Client: The target is a response regulator from Filimonas: MDTAHSEKKRILIIEDDTDECDLMAEHFSRYFRISGFVDNYDELMHLIQPEQPPQLILTSLNLPRKNGLEILQELKSNKNLQQIPVIIMSVSFPDFLKTQAMQMGASACVDKPELYSNYATFCKDIYNLTMQ

The starting nanobody is: EVQLQASGGGFVQPGGSLRLSCAASGATSSIKMMGWFRQAPGKEREFVSAISTGILDFHYYADSVKGRFTISRDNSKNTVYLQMNSLRAEDTATYYCAWSGSYRIHTGADYWGQGTQVTVSS

Predicted structure:
């Protein structure tokens, strides 16, 4: 286990692809306590217990109804959630969108690996970002 | 193939408690989530609660049951439990145990067990 002995941070993952959720569940559980998997902001508000809010939100950029930038905007506009760090991820993440996301208050923008075999490294890199 | 065996339904007065259980057997390695849906007469089936299996440790509750129902699991028995407290007449329904190969079971399940009746009445 590569985690310090302190309590693991709670992470919420916004992702609609079930295979990617499975991979993230397998690898993120080493570093984080997973609060759940949702595919939109409305699910987040209904499924998460308000007494234990996530301490990190990881959202995919490409989602069917609201994309990750729209979700970022809503999170940063909500007084109860705006302090939670948000990381946006995508397989195809152009630099101009990364710049826009950072200007909108994202804590980081990351590229998803194209190969599922690389998800262990991806998840470790996310963890290392949150330790900086 | 996964088989589900649900039990624990019954009749109870408002304010009472019941505990449902659901045991899974067969090809259980494919299960990511187990949980409960319910259907009252004349209504659509609705999500109640679900919990992850295996090494993950998270759960979901529908708004209508938060604070009153508690889901738990015994991984060694592939069994989930729903403790239903402070029951109300509107909790009267057939409760279905369900499983999913997805961590997002609340939008739908891969399989539904036979229902067990819960009736809350004076």
């Amino acid at each position: 286990m590569d985690t310090a002995h302190s309590e693991k941070k709670r992470i919420l993952i916004i992702e609609d692809d079930t295979d990617e959720c499975d991979l993230m569940a397998e690898h993120f559980s080493r570093y984080f306590r997973i609060s759940g998997f949702v595919d939109n902001y409305d699910e987040l508000m209904h499924l998460i217990q308000p007494e234990q809010p996530p301490q990190l939100i990881l959202t995919s950029l490409n989602l069917p109804r609201k994309n990750g930038l729209e979700i970022l905007q809503e999170l940063k506009s909500n007084k109860n959630l705006q302090q939670i760090p948000v990381i946006i991820m995508s397989v195809s993440f152009p630099d101009f969108l990364k710049t826009q996301a950072m200007q909108m208050g994202a804590s980081a923008c990351v590229d998803k690996p194209e190969l599922y075999s690389n998800y262990a490294t991806f998840c470790k890199d996310i963890y290392n970002l949150t330790m900086q | 193939e996964v088989q589900l065996q649900a039990s624990g339904g019954g009749f109870v007065q408002p304010g009472g408690s019941l505990r449902l259980s659901c045991a899974a057997s067969g090809a259980t390695s494919s299960i990511k989530m187990m949980g409960w849906f319910r259907q009252a007469p004349g209504k659509e089936r609705e999500f109640v609660s679900a919990i992850s299996t295996g090494i993950l440790d998270f759960h979901y509750y529908a708004d209508s049951v938060k604070g009153r129902f508690t889901i738990s699991r015994d991984n060694s028995k592939n069994t989930v439990y729903l403790q239903m407290n402070s029951l109300r007449a509107e909790d009267t329904a057939t409760y279905y145990c369900a499983w999913s190969g997805s961590y997002r079971i609340h939008t739908g399940a891969d399989y539904w067990g036979q229902g067990t009746q819960v009736t809350v009445s004076s």

Consultant: All structures and binding outcomes here are computed predictions, and none has been measured.

Client: With each chain numbered sequentially, the first step is K32R+L56F+Y103W. In the binder, K32 in CDR1 forms a salt bridge with target D22, L56 in CDR2 grazes target A25 and S29, and Y103 in CDR3 rests against target A25 and F37. Give me a call: keep, cut, or indifferent?

Consultant: Cut; predicted binding worsens sharply. The variant has no reliable docked position, so there are no new contacts to read. All three side chains grow, which may crowd the interface, but this step cannot single out a culprit.

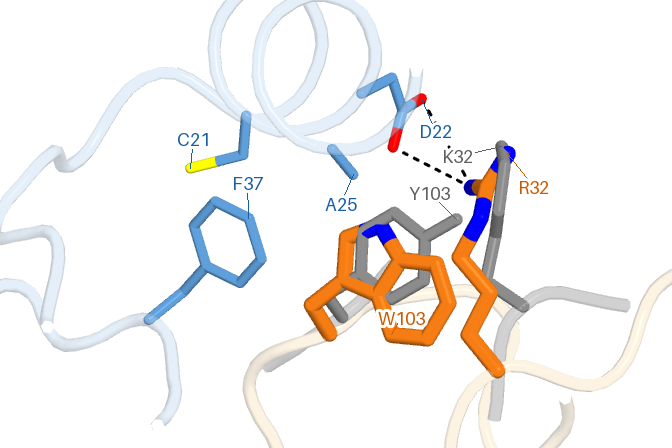
Y103W and K32R are shown near target C21, D22, A25 and F37, with old side chains gray, new ones orange and target residues blue. Throughout, dashed lines are the polar contacts of just the one model drawn; a bond that most other predictions lack is treated as absent in the text.

Client: Next is Y103W alone, replacing the tyrosine that lies on target A25 and F37. Is its effect on affinity enhancing, neutral, or detrimental?

Consultant: Neutral, as predicted here, so the starting design remains the baseline. Tryptophan covers the same target residues, suggesting that either aromatic ring suits this patch. The earlier loss therefore probably involves K32R, L56F or the combination.

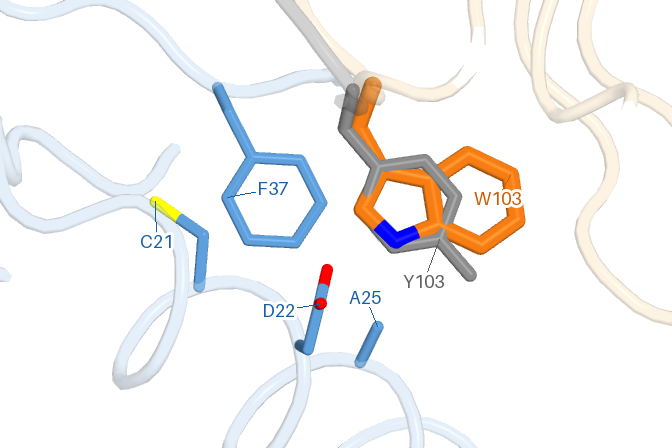
Y103W is shown beside target C21, D22, A25 and F37.

Client: Binder F58 in CDR2 lies along target I34, S35, G36 and F37. Would you tag F58W better, worse, or tie?

Consultant: Worse, by a large predicted margin, and no convincing complex emerges. The larger double ring may not fit against this stretch of target loop.

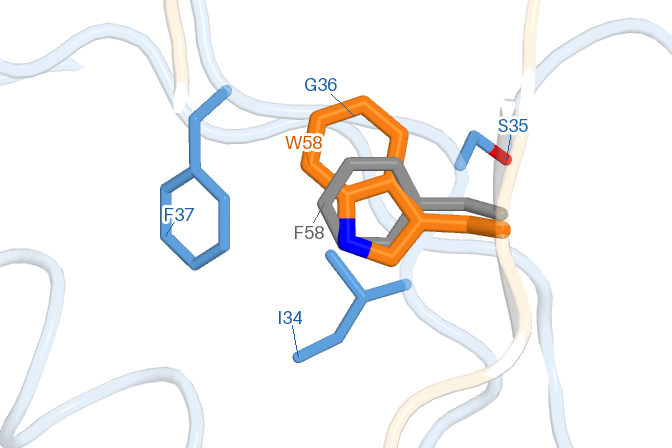
F58W is shown with target I34, S35, G36 and F37.

Client: I55, also in CDR2, makes no consistent contact with the target. Is I55V a stronger or weaker binder than the baseline?

Consultant: Neither; it is predicted to be about on par, and I55 stays. Valine makes no consistent contact either, so trimming a methyl group probably changes little in this design.

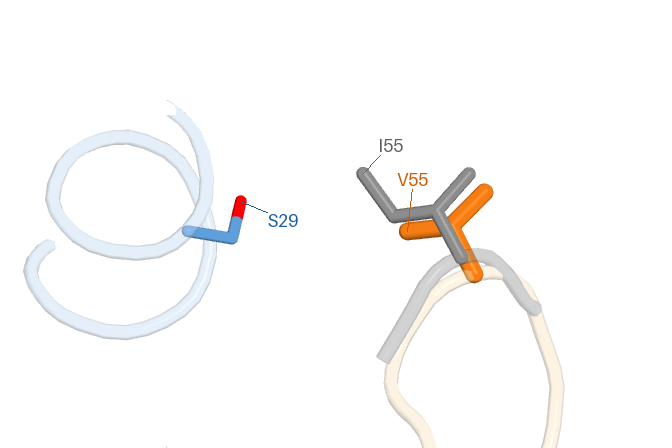
I55V is shown near target S29.

Client: F58H returns to the phenylalanine lying along target I34 through F37. Keep, cut, or indifferent?

Consultant: Cut; modelled binding is far worse, with no dependable placement on the target. Histidine is smaller and more polar, and may be a poor substitute for that nonpolar packing. Together with F58W, this suggests that being aromatic is not enough here.

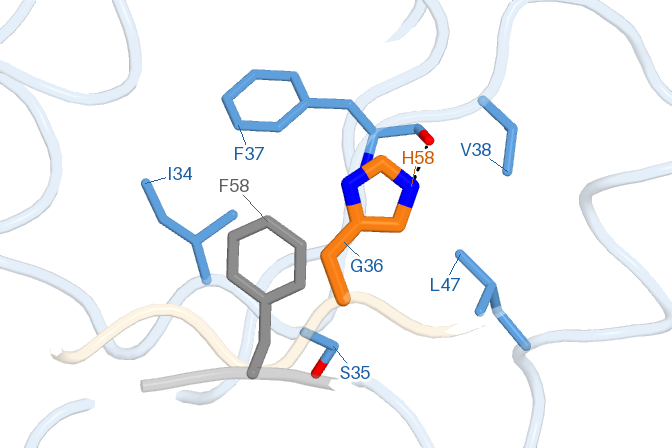
F58H is shown with target I34 through V38 and L47.

Client: R104 in CDR3 leans on target F37 and D39, forming a salt bridge with the latter. How do you classify R104L: enhancing, neutral, or detrimental?

Consultant: Enhancing for predicted affinity, and R104L enters the baseline. Leucine nestles among target D16, C21, F37, V38 and D39. The salt bridge goes, as does a hydrogen bond from binder H106 to target E43. The broader packing seems to outweigh both losses: despite the acidic residues around them, target C21, F37 and V38 offer a nonpolar surface suited to leucine.

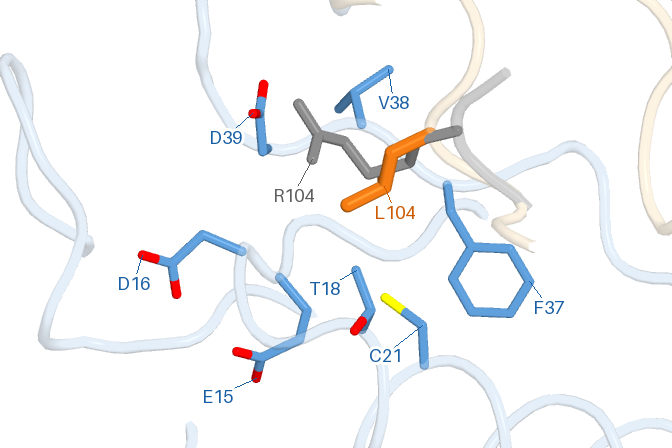
R104L is shown among target D16, C21, F37, V38 and D39.

Client: Now comes F58G+Y103W+H106S. Binder F58 covers target I34 through F37, Y103 meets target A25 and F37, and H106 in CDR3 touches target V38 and E43. Better, worse, or tie?

Consultant: Better in the prediction, so all three join R104L in the baseline. G58 makes a backbone-to-backbone hydrogen bond with target S35, W103 spreads over target C21, D22, A25 and F37, and S106 hydrogen-bonds to target D39. Binder I55 also gains packing against target A25, and binder L56 against target I34 and F37.

Removing the ring at position 58 may let CDR2 settle closer to the target. Still, no single mutation can take the credit, and Y103W alone is neutral in the starting design.

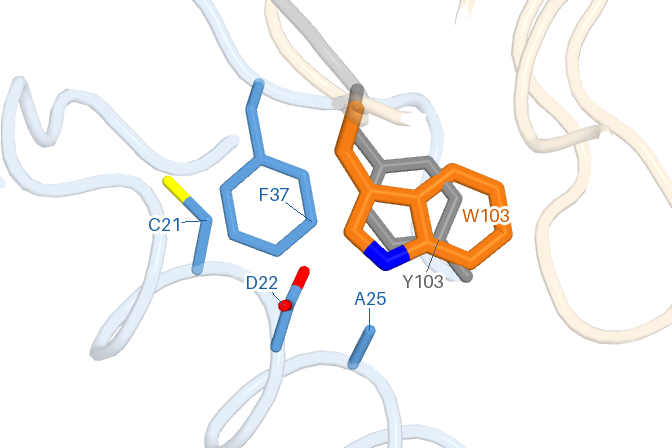
Y103W is shown against target C21, D22, A25 and F37.

Client: D57 in CDR2 has a salt bridge to target R33 and a backbone-to-backbone hydrogen bond with target I34. Is D57W stronger or weaker than the baseline?

Consultant: Weaker, by prediction, so D57 stays. Tryptophan preserves the backbone bond and lies against target H5 and R33, but it carries no charge. The added packing apparently fails to repay the lost salt bridge.

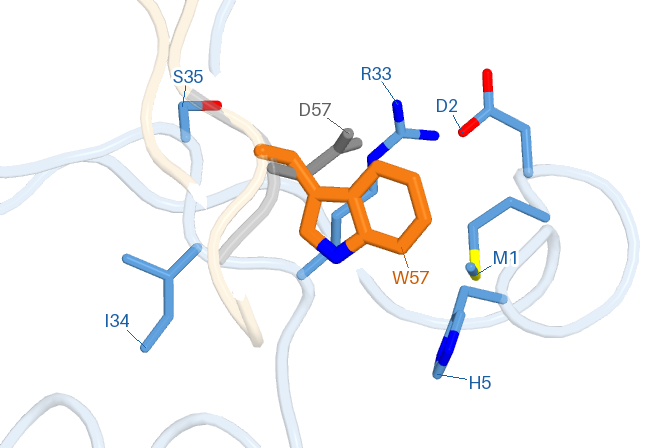
D57W is shown near target H5, R33, I34 and S35.

Client: L104R restores arginine where leucine now contacts target D16, C21, F37, V38 and D39. What is your call: keep, cut, or indifferent?

Consultant: Cut; computed binding worsens. Arginine regains the salt bridge to target D39, hydrogen-bonds to the backbone of target D16 and touches D16 and F37, but no longer packs against target C21 or V38. The swap now favors leucine in both directions, which supports the idea that nonpolar fit matters more here than charge pairing.

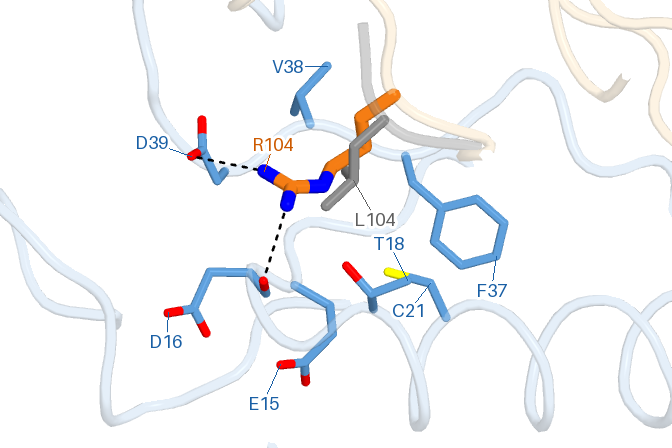
L104R is shown among target D16, C21, F37, V38 and D39.

Client: G58M adds a side chain where the binder's backbone bonds to that of target S35. Enhancing, neutral, or detrimental?

Consultant: Strongly detrimental to predicted affinity. Methionine lies along target I34 through F37, as phenylalanine does in the starting design, and the S35 bond disappears. In the binder framework, Y60 gains contact with target G36, and K66 a hydrogen bond to the backbone of target H46. However, binder I55 and L56 both lose target A25, and L56 also loses target I34. The side chain probably props CDR2 away from the surface.

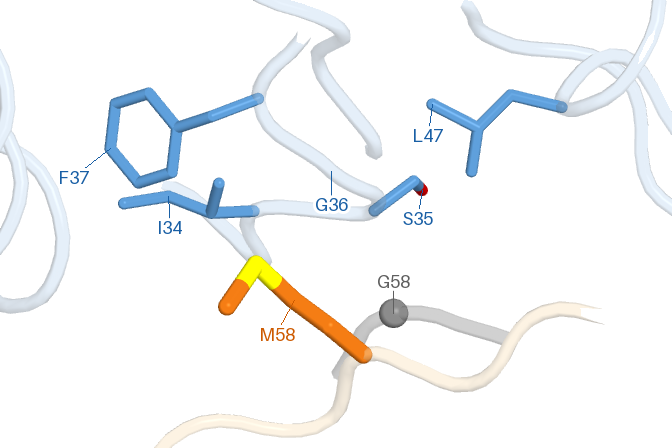
G58M is shown with target I34 through F37 and L47.

Client: S52 in CDR2 has no stable contact with the target. Which tag does S52G get: better, worse, or tie?

Consultant: Better, according to the prediction, and S52G joins the baseline. Glycine has no stable target contact either, while binder L56 picks up target G36 and lets go of target A25. Glycine may allow the loop to adjust, but the contacts do not clearly explain the gain.

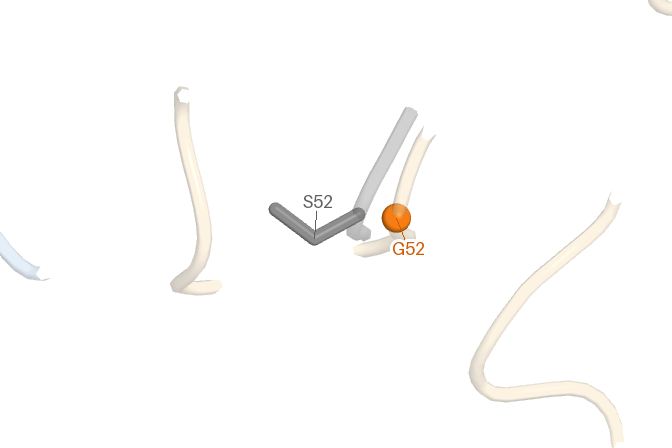
S52G is shown with no target residue close enough to be drawn.

Client: G58N replaces the glycine whose backbone pairs with target S35. Stronger or weaker than the baseline?

Consultant: It is expected to be much weaker, and no trustworthy bound arrangement appears. As with methionine, a side chain may obstruct the close backbone approach, even when it is modest and polar. G58 stays.

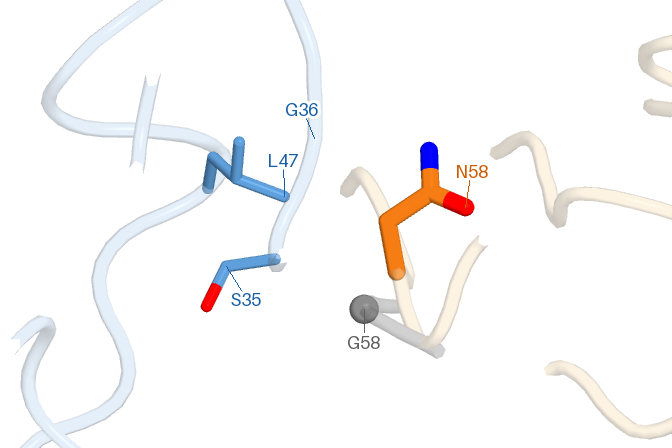
G58N is shown near target S35, G36 and L47.

Client: Consider I55A+S102Q+S106R. Binder I55 now rests on target A25 and S29, S102 in CDR3 touches target T18, and S106 now hydrogen-bonds to target E43. Keep, cut, or indifferent?

Consultant: Cut; predicted binding falls steeply, and the nanobody cannot be placed with confidence. Alanine could give up helix packing, while glutamine and arginine could crowd sites occupied by small serines. Their separate effects are unknown.

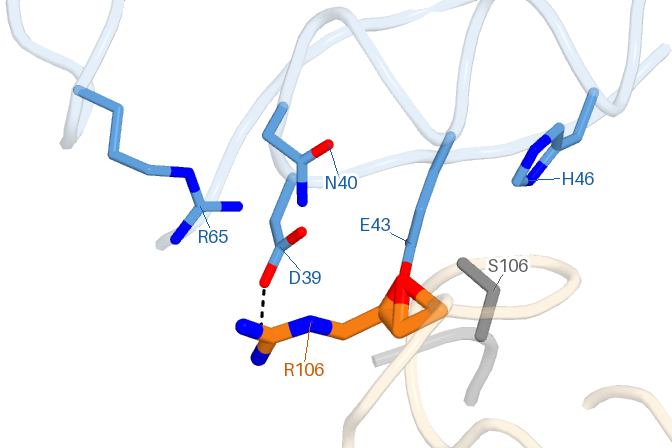
S106R is shown with target D39, N40, E43, H46 and R65.

Client: T107 in CDR3 hydrogen-bonds to target D39 and sits against target E43. Would you class T107S as enhancing, neutral, or detrimental?

Consultant: Detrimental, with a large predicted loss, so T107 stays. No reliable complex is available to explain it. Serine keeps the hydroxyl but lacks threonine's methyl group, which may supply packing and help orient the hydrogen bond.

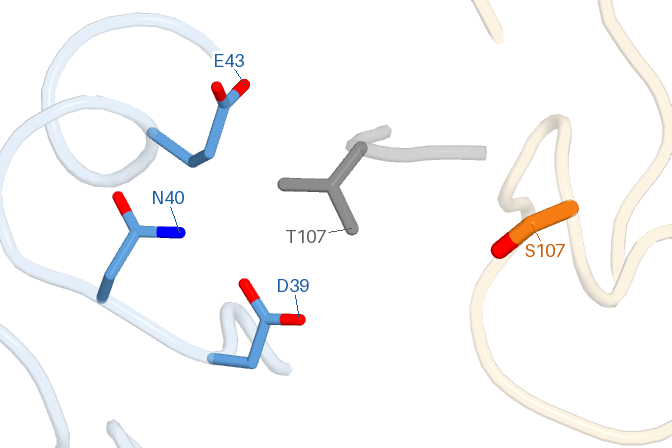
T107S is shown near target D39, N40 and E43, with the variant laid onto the earlier design's pose.

Client: Binder L56 is tucked against target I34, G36 and F37. Is L56Y better, worse, or a tie?

Consultant: Far worse in the prediction, with no credible docking, so L56 stays. A rigid ring tipped with a hydroxyl may be too bulky or polar for this nonpolar patch. The first step, which includes L56F, is consistent with a size limit but does not establish one.

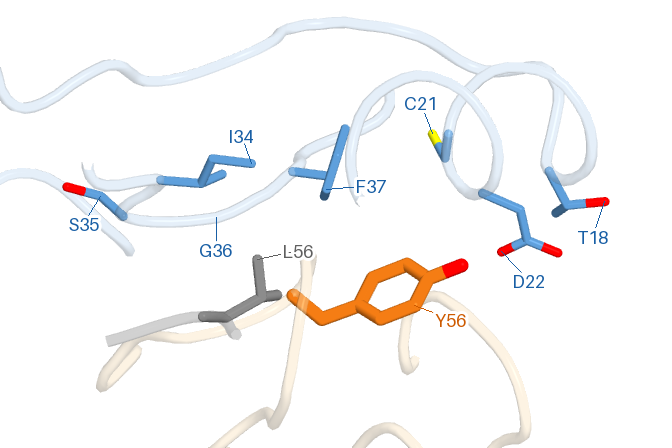
L56Y is shown near target C21, I34, G36 and F37, with the variant laid onto the earlier design's pose.

Client: D57E alters the binder aspartate that pairs with target R33 and bonds to the backbone of target I34. Stronger or weaker than the baseline?

Consultant: Much weaker, as modelled, so the baseline holds. The nanobody shifts, and E57 trades both interactions for a hydrogen bond from its backbone to target K98. Binder I55 loses target S29, and binder H59 loses its backbone hydrogen bond to target Q49. With D57W also unfavorable, the site appears to need aspartate's short reach as well as its charge.

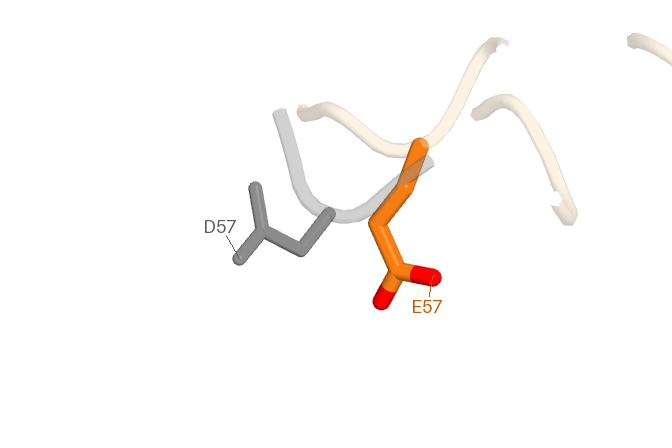
D57E is shown with the old binder laid onto the new pose and no target residue close enough to be drawn.

Client: Which design comes out best overall?

Consultant: The one carrying S52G+F58G+Y103W+R104L+H106S. It is predicted to bind far better than the start, though confidence in its interface is moderate. Its sequence is: EVQLQASGGGFVQPGGSLRLSCAASGATSSIKMMGWFRQAPGKEREFVSAIGTGILDGHYYADSVKGRFTISRDNSKNTVYLQMNSLRAEDTATYYCAWSGSWLISTGADYWGQGTQVTVSS

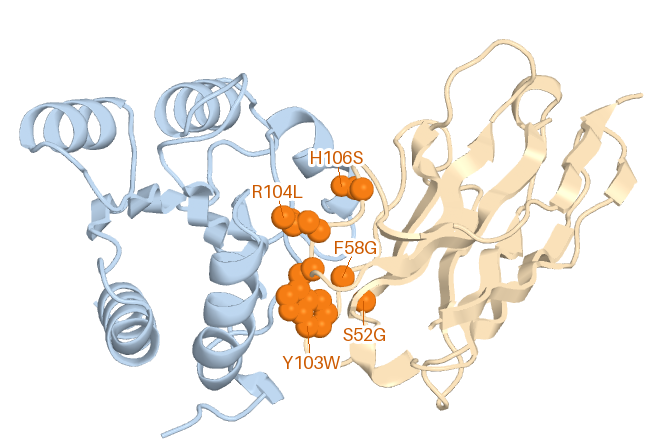
The whole final complex is shown with the target pale blue, the binder pale orange and the side chains that differ from the start as orange spheres.

Client: What does this target want from a binder?

Consultant: The predictions favor nonpolar packing around target F37, supplied by leucines at binder positions 56 and 104 and an aromatic ring at 103. They also favor a close-fitting CDR2, with glycines at 52 and 58, backbone bonds to target I34 and S35, and aspartate at 57 facing target R33. In CDR3, threonine is preferred at 107, bonding to target D39.

Other modelled contacts surround these, though their individual worth is not established. Binder K32 pairs with target D22, I55 meets target A25 and S29, S102 touches target T18, and S106 bonds to target E43. Binder F47, H59, Y60, Y61 and K66 line the target from M45 through Q49.

The predictions argue against restoring a side chain at binder position 58, tyrosine at 56, tryptophan at 57 and arginine at 104. Even the conservative D57E and T107S are strongly disfavored, so those polar contacts appear to depend on side-chain shape as well as chemistry.